# Reshaping an antibody along a strand of a fungal CENP-V/GFA domain

The binder covers a patch of β-strands and neighbouring loops on the CENP-V/GFA domain-containing protein of *Hortaea werneckii*. One strand runs from small and aliphatic residues into a pair of lysines, and offers its backbone for pairing.

Target sequence: MDLKMHATCHCSAITITAKPPTRRMLECQCSVCYRYGAIWAYYPLDEIAIAKKDGIDTRTYAWSKKNIEFHACGNCHCLMYWYPTDPERIKKMAINARMVVEREDLEGVEIFKEGK

Starting antibody Fv: VH: QVQLPESGPRLVKPSETLSLTCSVSGESISRKSVSWTWIRQHPGKGLEWIGNIDSSGKTDYSPSLKTRLTISIDTSKNQFYLRLNSATAADTAVYYCARMGGIKIINGKDASTIDVWGQGTTVTVSS VL: DIVMTQSPLSLPVTPGEPASISCRSSQSLLQGNGINYLDWYLQKPGQSPQLLIYLAFTRASGVPDRFSGSGSGTYFTLKISRVEAEDVGVYYCMQTLQSPRTFGQGTKVEIK

Computed backbone of the complex, before any changes:
Amino acid sequence: MDLKMHATCHCSAITITAKPPTRRMLECQCSVCYRYGAIWAYYPLDEIAIAKKDGIDTRTYAWSKKNIEFHACGNCHCLMYWYPTDPERIKKMAINARMVVEREDLEGVEIFKEGK
Amino acid sequence: QVQLPESGPRLVKPSETLSLTCSVSGESISRKSVSWTWIRQHPGKGLEWIGNIDSSGKTDYSPSLKTRLTISIDTSKNQFYLRLNSATAADTAVYYCARMGGIKIINGKDASTIDVWGQGTTVTVSS
Amino acid sequence: DIVMTQSPLSLPVTPGEPASISCRSSQSLLQGNGINYLDWYLQKPGQSPQLLIYLAFTRASGVPDRFSGSGSGTYFTLKISRVEAEDVGVYYCMQTLQSPRTFGQGTKVEIK
């Protein structure tokens, strides 16, 4: 059986497809991630697909050294993922696990906290 | 709210041209992320895709109909049209206009889906 | 052309019970990105079709979560976890991978 995990924003305009995470997830405690309440599942850039319906795009926020952009749905404002500003240099991204549709896809996956 | 009323004659004689208009309200027909489509449903049967047109006028037609088929768009009137030449009784159906909503795919081929349908208009081809 | 075959063609249901409809394609609708180019529609009696599910699993706006889509490649399933009276009508799958877009023949769901 081919296992697939789907994450969506609340309005369903932005959808991400990836395999269920095999590594523990990060609840980052830095000032921006703490405010988002995000739980990050990390993936290589080529192991995910992102679908954007109805001409809706993400709105982005980059902070500090601006190595990554945080992407929220442009319609319903759900924080979906972060993505590198330079994908030739940084080859990974993260999906916000709070957006995963079937919570059993996260069963048994450890969440760890890091940062201040 | 997007609405797609169809209009045109309900009765068409054999060999004549079947002509329908779809009037788009609630958004601009020129929106680049969508295209516009015609679909029909024969009596007691399922759905058949007829063809698409985008805001630039680029068309894609069902091979079974394309020798008789013209789909056109008038962005100034916010309308698109169906013309099916040389009508026969086999063209009797309910005709729907619809919006084909675009889906941008990162790491893949872009997709589309029929996300808004008109109410449908019945066209009968009979002597 | 990609041929879409639905089963069953007629599905009598009892309100409150689950229901399942299958759709098979003559060639794979799965692309290398993991996306399946398949949509589901419901045509309620006397109404136009409405989109239920796109890209095999994503519910359209306003569609209740009792509807779910699954499957990959050449075999897809639409499930209704608890059928309600308003769910009667004809269900269609459609492939959107290539032109011409093609529909299944429909599954009529009705209360027995």
């Amino acid at each position: 059986m081919d296992l697939k995990m789907h994450a969506t924003c609340h309005c369903s305009a932005i959808t991400i497809t990836a395999k269920p995470p095999t590594r523990r997830m990060l609840e980052c405690q830095c000032s921006v991630c703490y405010r988002y309440g995000a739980i990050w599942a990390y993936y290589p850039l080529d192991e995910i697909a992102i679908a954007k319906k109805d001409g809706i795009d993400t709105r982005t926020y980059a902070w500090s050294k601006k190595n990554i952009e945080f992407h929220a749905c442009g319609n319903c404002h759900c924080l979906m993922y972060w993505y590198p500003t330079d994908p030739e240099r940084i080859k990974k991204m993260a999906i916000n696990a709070r957006m995963v549709v079937e919570r059993e896809d996260l069963e048994g996956v450890e969440i760890f906290k890091e940062g201040k | 709210q997007v609405q797609l009323p169809e209009s045109g004659p309900r009765l068409v004689k054999p060999s004549e041209t079947l002509s329908l208009t779809c009037s788009v309200s609630g958004e601009s027909i020129s929106r680049k992320s969508v295209s516009w489509t015609w679909i029909r449903q024969h009596p007691g049967k399922g759905l058949e895709w007829i063809g698409n047109i985008d805001s630039s006028g680029k068309t894609d037609y069902s091979p079974s109909l394309k020798t008789r088929l013209t789909i056109s768009i008038d962005t100034s009137k916010n309308q698109f049209y169906l013309r099916l030449n040389s009508a026969t009784a086999a063209d009797t159906a309910v005709y729907y206009c619809a919006r084909m909503g675009g889906i941008k795919i990162i790491n893949g081929k872009d997709a589309s889906t029929i996300d808004v349908w008109g109410q449908g208009t019945t066209v009968t081809v009979s002597s | 052309d990609i041929v879409m075959t639905q089963s069953p063609l007629s599905l009598p249901v009892t309100p409150g019970e689950p229901a399942s409809i299958s759709c098979r394609s003559s060639q794979s609708l799965l692309q290398g990105n993991g996306i399946n180019y398949l949509d589901w529609y419901l045509q309620k009696p006397g109404q136009s079709p409405q989109l239920l599910i796109y890209l095999a699993f994503t519910r359209a706006s306003g569609v209740p979560d009792r509807f779910s889509g699954s499957g990959s490649g050449t075999y897809f399933t639409l499930k209704i976890s608890r059928v309600e009276a308003e769910d009667v009508g004809v269900y269609y799958c459609m492939q959107t991978l290539q032109s011409p877009r093609t529909f299944g023949q429909g599954t009529k769901v009705e209360i027995k």

Numbering is sequential along each chain and follows no antibody scheme. All structures and outcomes here are computed, so experiments might tell a different story.

CDR-H3 lies along that strand, with heavy G102, K104 and I106 pairing backbone to backbone with target D54, K52 and I50, respectively. Beside it, light I35 rests on target A49, light Y54 on target K53, and light F57 on target H6 and T15. This antibody is our first working design, and substitutions carry forward only when a design outranks the working one.

## 1. Heavy S33Y + heavy K104T

Heavy S33, in CDR-H1, grazes target D54 and G55, while heavy K104 pairs with target K52. The design ranks far worse, and the antibody cannot be placed reliably. Tyrosine may crowd the target loop, or threonine may disturb CDR-H3, but the effects cannot be separated.

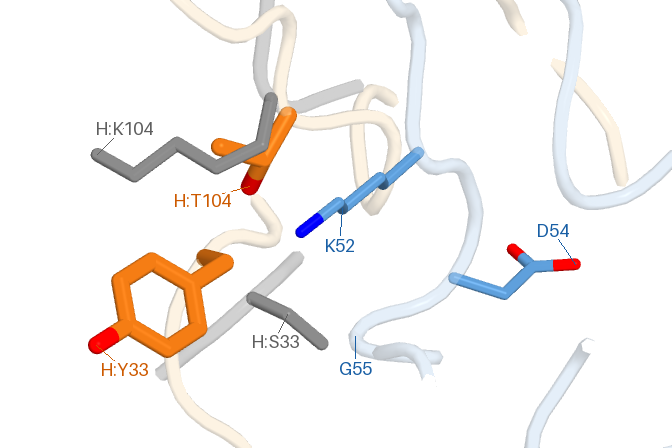
Heavy K104T + heavy S33Y are laid onto the earlier pose, with old side chains gray, new ones orange, and target K52, D54 and G55 blue. Throughout, dashed lines are the polar contacts of just the one model drawn; the text counts only contacts that most of the models share.

## 2. Heavy I106F + light T58S

Heavy I106 meets target I50 through both backbone and side chain, and light T58, in CDR-L2, brushes target S12 and T15. This pair ranks worse. The phenylalanine keeps the old contacts and reaches target Y83, while the serine hydrogen-bonds to target T15. These apparent gains do not explain the decline.

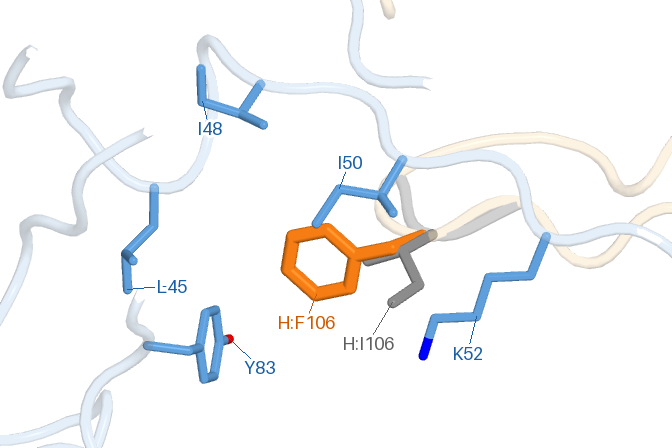
Heavy I106F is shown with target L45, I48, I50, K52 and Y83.

## 3. Light L55F + light T58V

Both CDR-L2 residues make only glancing contact, light L55 with target A51 and light T58 with target S12 and T15. The result ranks far worse, with no dependable pose. Perhaps the ring is too bulky, or the loop needs something smaller or more polar than valine.

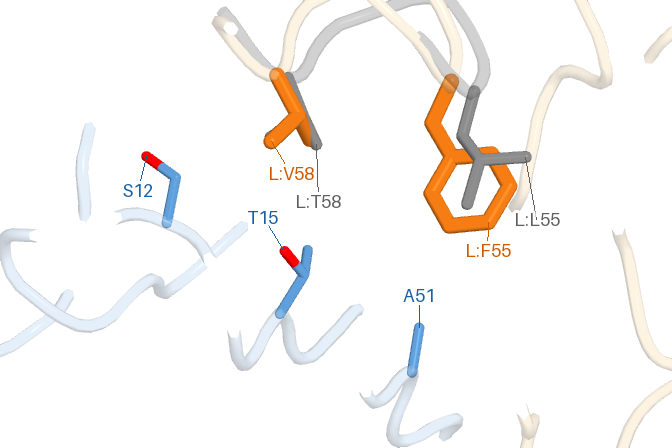
Light L55F + light T58V appear beside target S12, T15 and A51.

## 4. Light G34Y

Light G34, in CDR-L1, skims target K4 and T17. The substitution ranks better and enters the working design.

The tyrosine lies against target K4, T17, A18, E47, I48 and A49 and hydrogen-bonds to the E47 backbone. Elsewhere, light N33 gains a backbone hydrogen bond to target K4, and light F57 reaches target V101. Tyrosine probably suits this spot because it fills space that glycine leaves empty while also serving an exposed backbone group.

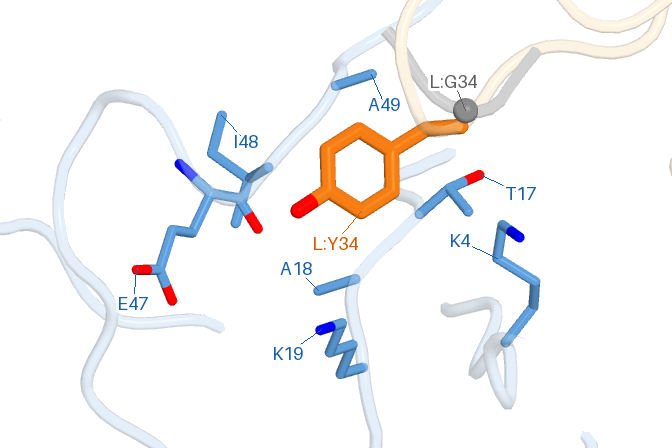
Light G34Y is drawn among target K4, T17, A18, K19, E47, I48 and A49.

## 5. Heavy K104Y + light N33K

Both old residues take part in backbone hydrogen bonds, heavy K104 with target K52 and light N33 with target K4. The design ranks about the same and is not kept.

Heavy Y104 preserves the pairing and leans on target K52. Light K33 trades the old bond for one to the target D46 backbone and a salt bridge with E47, while light S72 picks up target K4. The new contacts may be too exposed to add much, or the two effects may cancel.

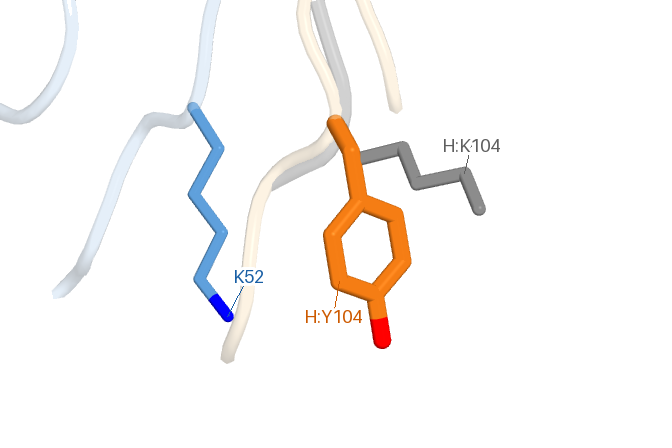
Heavy K104Y is shown next to target K52.

## 6. Heavy K104Y + light Y34G

Heavy K104 pairs with target K52, and light Y34 occupies the patch around target T17 and E47. This combination ranks far worse and yields no trustworthy pose. Losing the light-chain ring is the likely cost. However, the starting antibody docks with glycine there, so the heavy substitution may contribute.

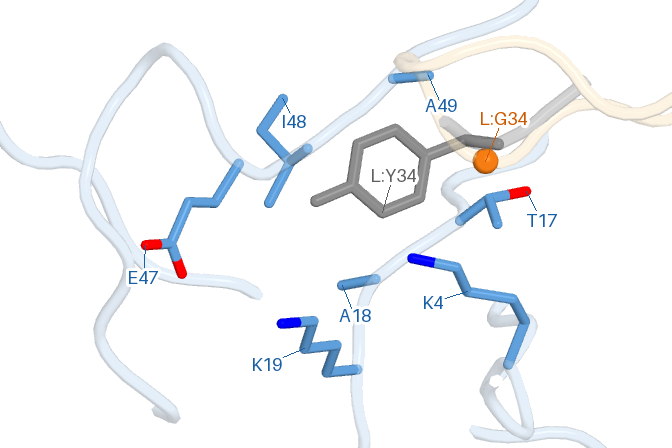
Light Y34G appears with target K4, T17, A18, K19, E47, I48 and A49.

## 7. Heavy I105M + light F57Q

Heavy I105 sits on target A51, and light F57 lies against target H6 and V101. Together the substitutions rank far worse.

The pose shifts, with methionine moving onto target A49 and glutamine finding no lasting partner. Light Y34 reaches target K19, but heavy I103 and D115 lose target K53, and light N33 loses target K4. Either original hydrophobic side chain may help hold the antibody in register.

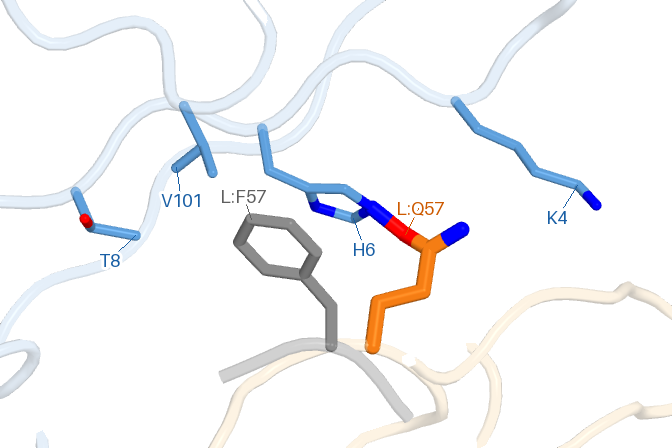
Light F57Q is drawn with target K4, H6, T8 and V101.

## 8. Heavy I106V + light Y34K

Heavy I106 holds target I50, while light Y34 spans the surface between target T17 and A49. The design ranks far worse.

Valine retains target I50 and adds K52 and Y83, but lysine only grazes target L3, D46 and E47. Heavy I103 and D115 again release target K53, and light N33 releases target K4. I suspect the lysine, a flexible and charged stand-in for a flat ring, although neither substitution is tested alone.

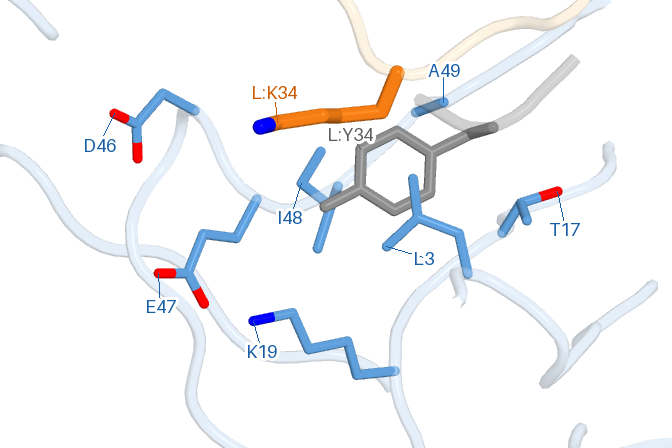
Light Y34K is shown among target L3, T17, K19, D46, E47, I48 and A49.

## 9. Heavy I105S

Heavy I105 covers target A51 from the middle of the paired stretch of CDR-H3. With serine there, the design ranks far worse. The new side chain scarcely reaches target I50 and A51, and light F57 slips from target V101 to T15. Covering the alanine's small methyl group seems to require substantial nonpolar bulk from the antibody.

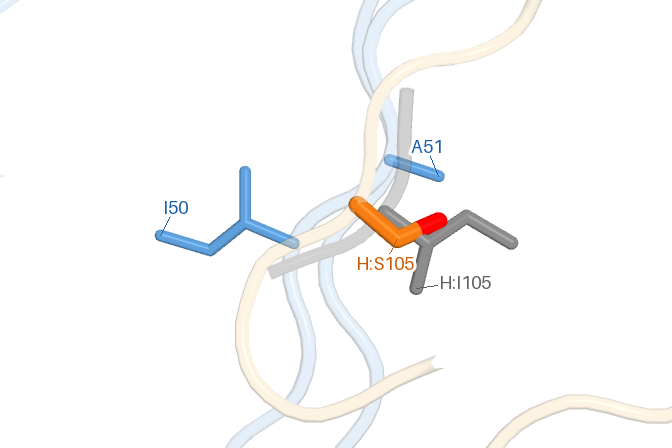
Heavy I105S appears beside target I50 and A51.

## 10. Heavy G102T + light Y34G

Heavy G102 pairs with the target D54 backbone, and light Y34 bonds to that of target E47 while covering its neighbours. The pair ranks far worse, and no convincing pose emerges. Beyond the loss of the ring, a branched threonine may strain a backbone shape that glycine adopts easily.

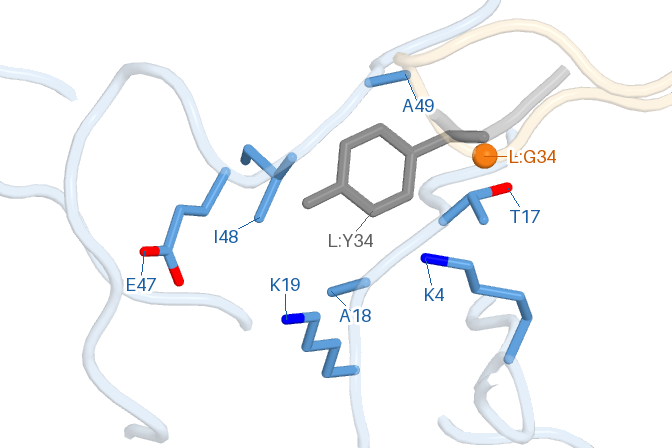
Light Y34G is drawn against target K4, T17, A18, K19, E47, I48 and A49.

## 11. Light L55A

Light L55 has only a marginal contact with target A51. Trimming it ranks far worse and leaves the docking uncertain. So faint a contact cannot explain this, and the leucine may instead brace neighbouring antibody loops. A need for its particular size would also fit the phenylalanine in design 3.

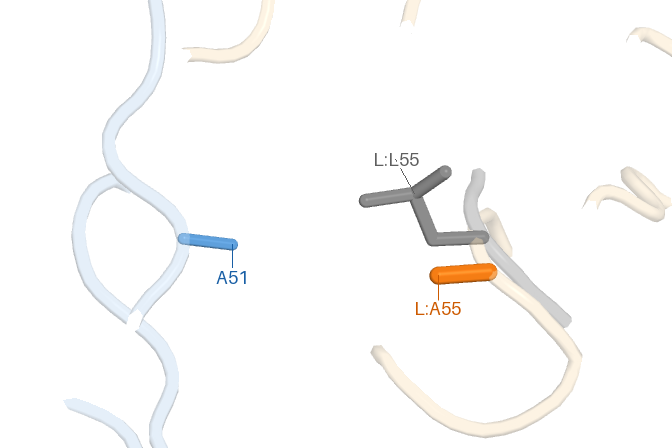
Light L55A is shown near target A51.

## 12. Heavy T113D + light N36D

Heavy T113, in CDR-H3, just reaches target K53, and light N36, in CDR-L1, has no consistent target partner. This design ranks better, so both substitutions join the working design.

Heavy D113 forms a salt bridge with target K53, and light D36 forms one with target K4. Light Y34 stops packing against that K4 and takes over the backbone hydrogen bond from light N33. Matching the lysines' charge probably explains the gain, though each aspartate's share is unknown.

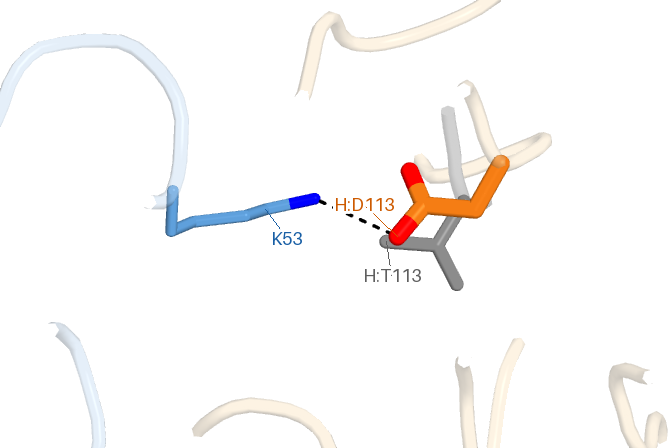
Heavy T113D appears with target K53.

## 13. Heavy N107G + light Y34G

Heavy N107 hydrogen-bonds to the backbone of target L45 and I48. Light Y34 bonds to target K4 and E47 and covers the adjoining patch. Replacing both ranks far worse.

Heavy G107 makes no persistent contact, and light G34 keeps only the backbone bond to target K4, although light F57 gains target T15. Lost side-chain contacts and more flexible loops could both contribute.

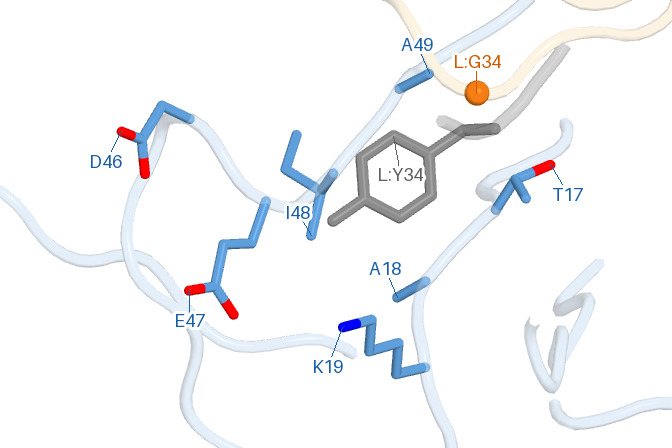
Light Y34G is shown with target T17, A18, K19, D46, E47, I48 and A49.

## 14. Heavy I106L + light T58A

Heavy I106 pairs with and rests on target I50, while light T58 skims target S12 and T15. The combination ranks better and becomes the working design.

Leucine keeps the hold on target I50 and adds Y83. Alanine only brushes target T15, but neighbouring light F57 now settles onto target T8 and T15. Reaching target Y83 is not sufficient in itself, since phenylalanine and valine do so in designs that rank worse. Leucine may fit with less strain, or alanine may let CDR-L2 sit closer.

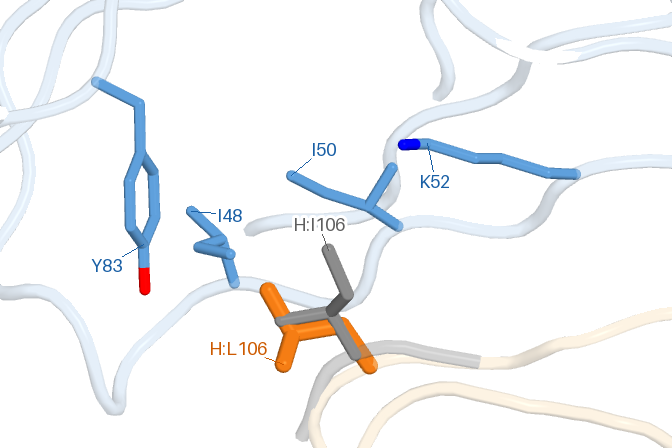
Heavy I106L is drawn with target I48, I50, K52 and Y83.

## What this target wants

Design 14 is the best overall and ranks far better than the start, with a confidently predicted interface. It carries heavy I106L + T113D and light G34Y + N36D + T58A.

Final sequences: VH: QVQLPESGPRLVKPSETLSLTCSVSGESISRKSVSWTWIRQHPGKGLEWIGNIDSSGKTDYSPSLKTRLTISIDTSKNQFYLRLNSATAADTAVYYCARMGGIKILNGKDASDIDVWGQGTTVTVSS VL: DIVMTQSPLSLPVTPGEPASISCRSSQSLLQGNYIDYLDWYLQKPGQSPQLLIYLAFARASGVPDRFSGSGSGTYFTLKISRVEAEDVGVYYCMQTLQSPRTFGQGTKVEIK

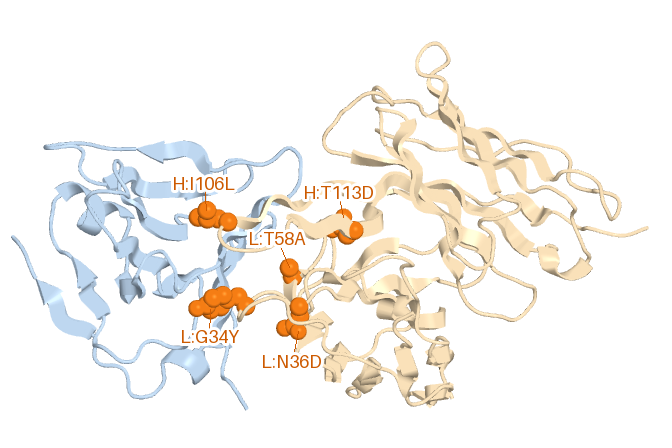
The final complex shows the target in pale blue and the binder in pale orange, with side chains that differ from the start as orange spheres.

The predictions favor a CDR-H3 that pairs with the target strand through the backbone of heavy positions 102, 104 and 106. Aliphatic side chains support that pairing, with heavy I103 and I105 over target A51 and heavy L106 against target I50 and Y83. Heavy N107 ties into the adjoining loop.

On the light chain, they favor tyrosine at 34, the clearest single gain, and a phenylalanine at 57 across target H6, T8 and T15. They also favor complementary charges, with heavy D113 and D115 facing target K53, light D36 facing target K4, and heavy R31 facing target D54.

They argue most directly against shrinking light L55 or making heavy I105 small and polar. Every design that gives up light Y34 also ranks far worse, though always alongside another substitution. Added contacts alone are a poor guide, and a residue that hardly meets the target may still be worth keeping.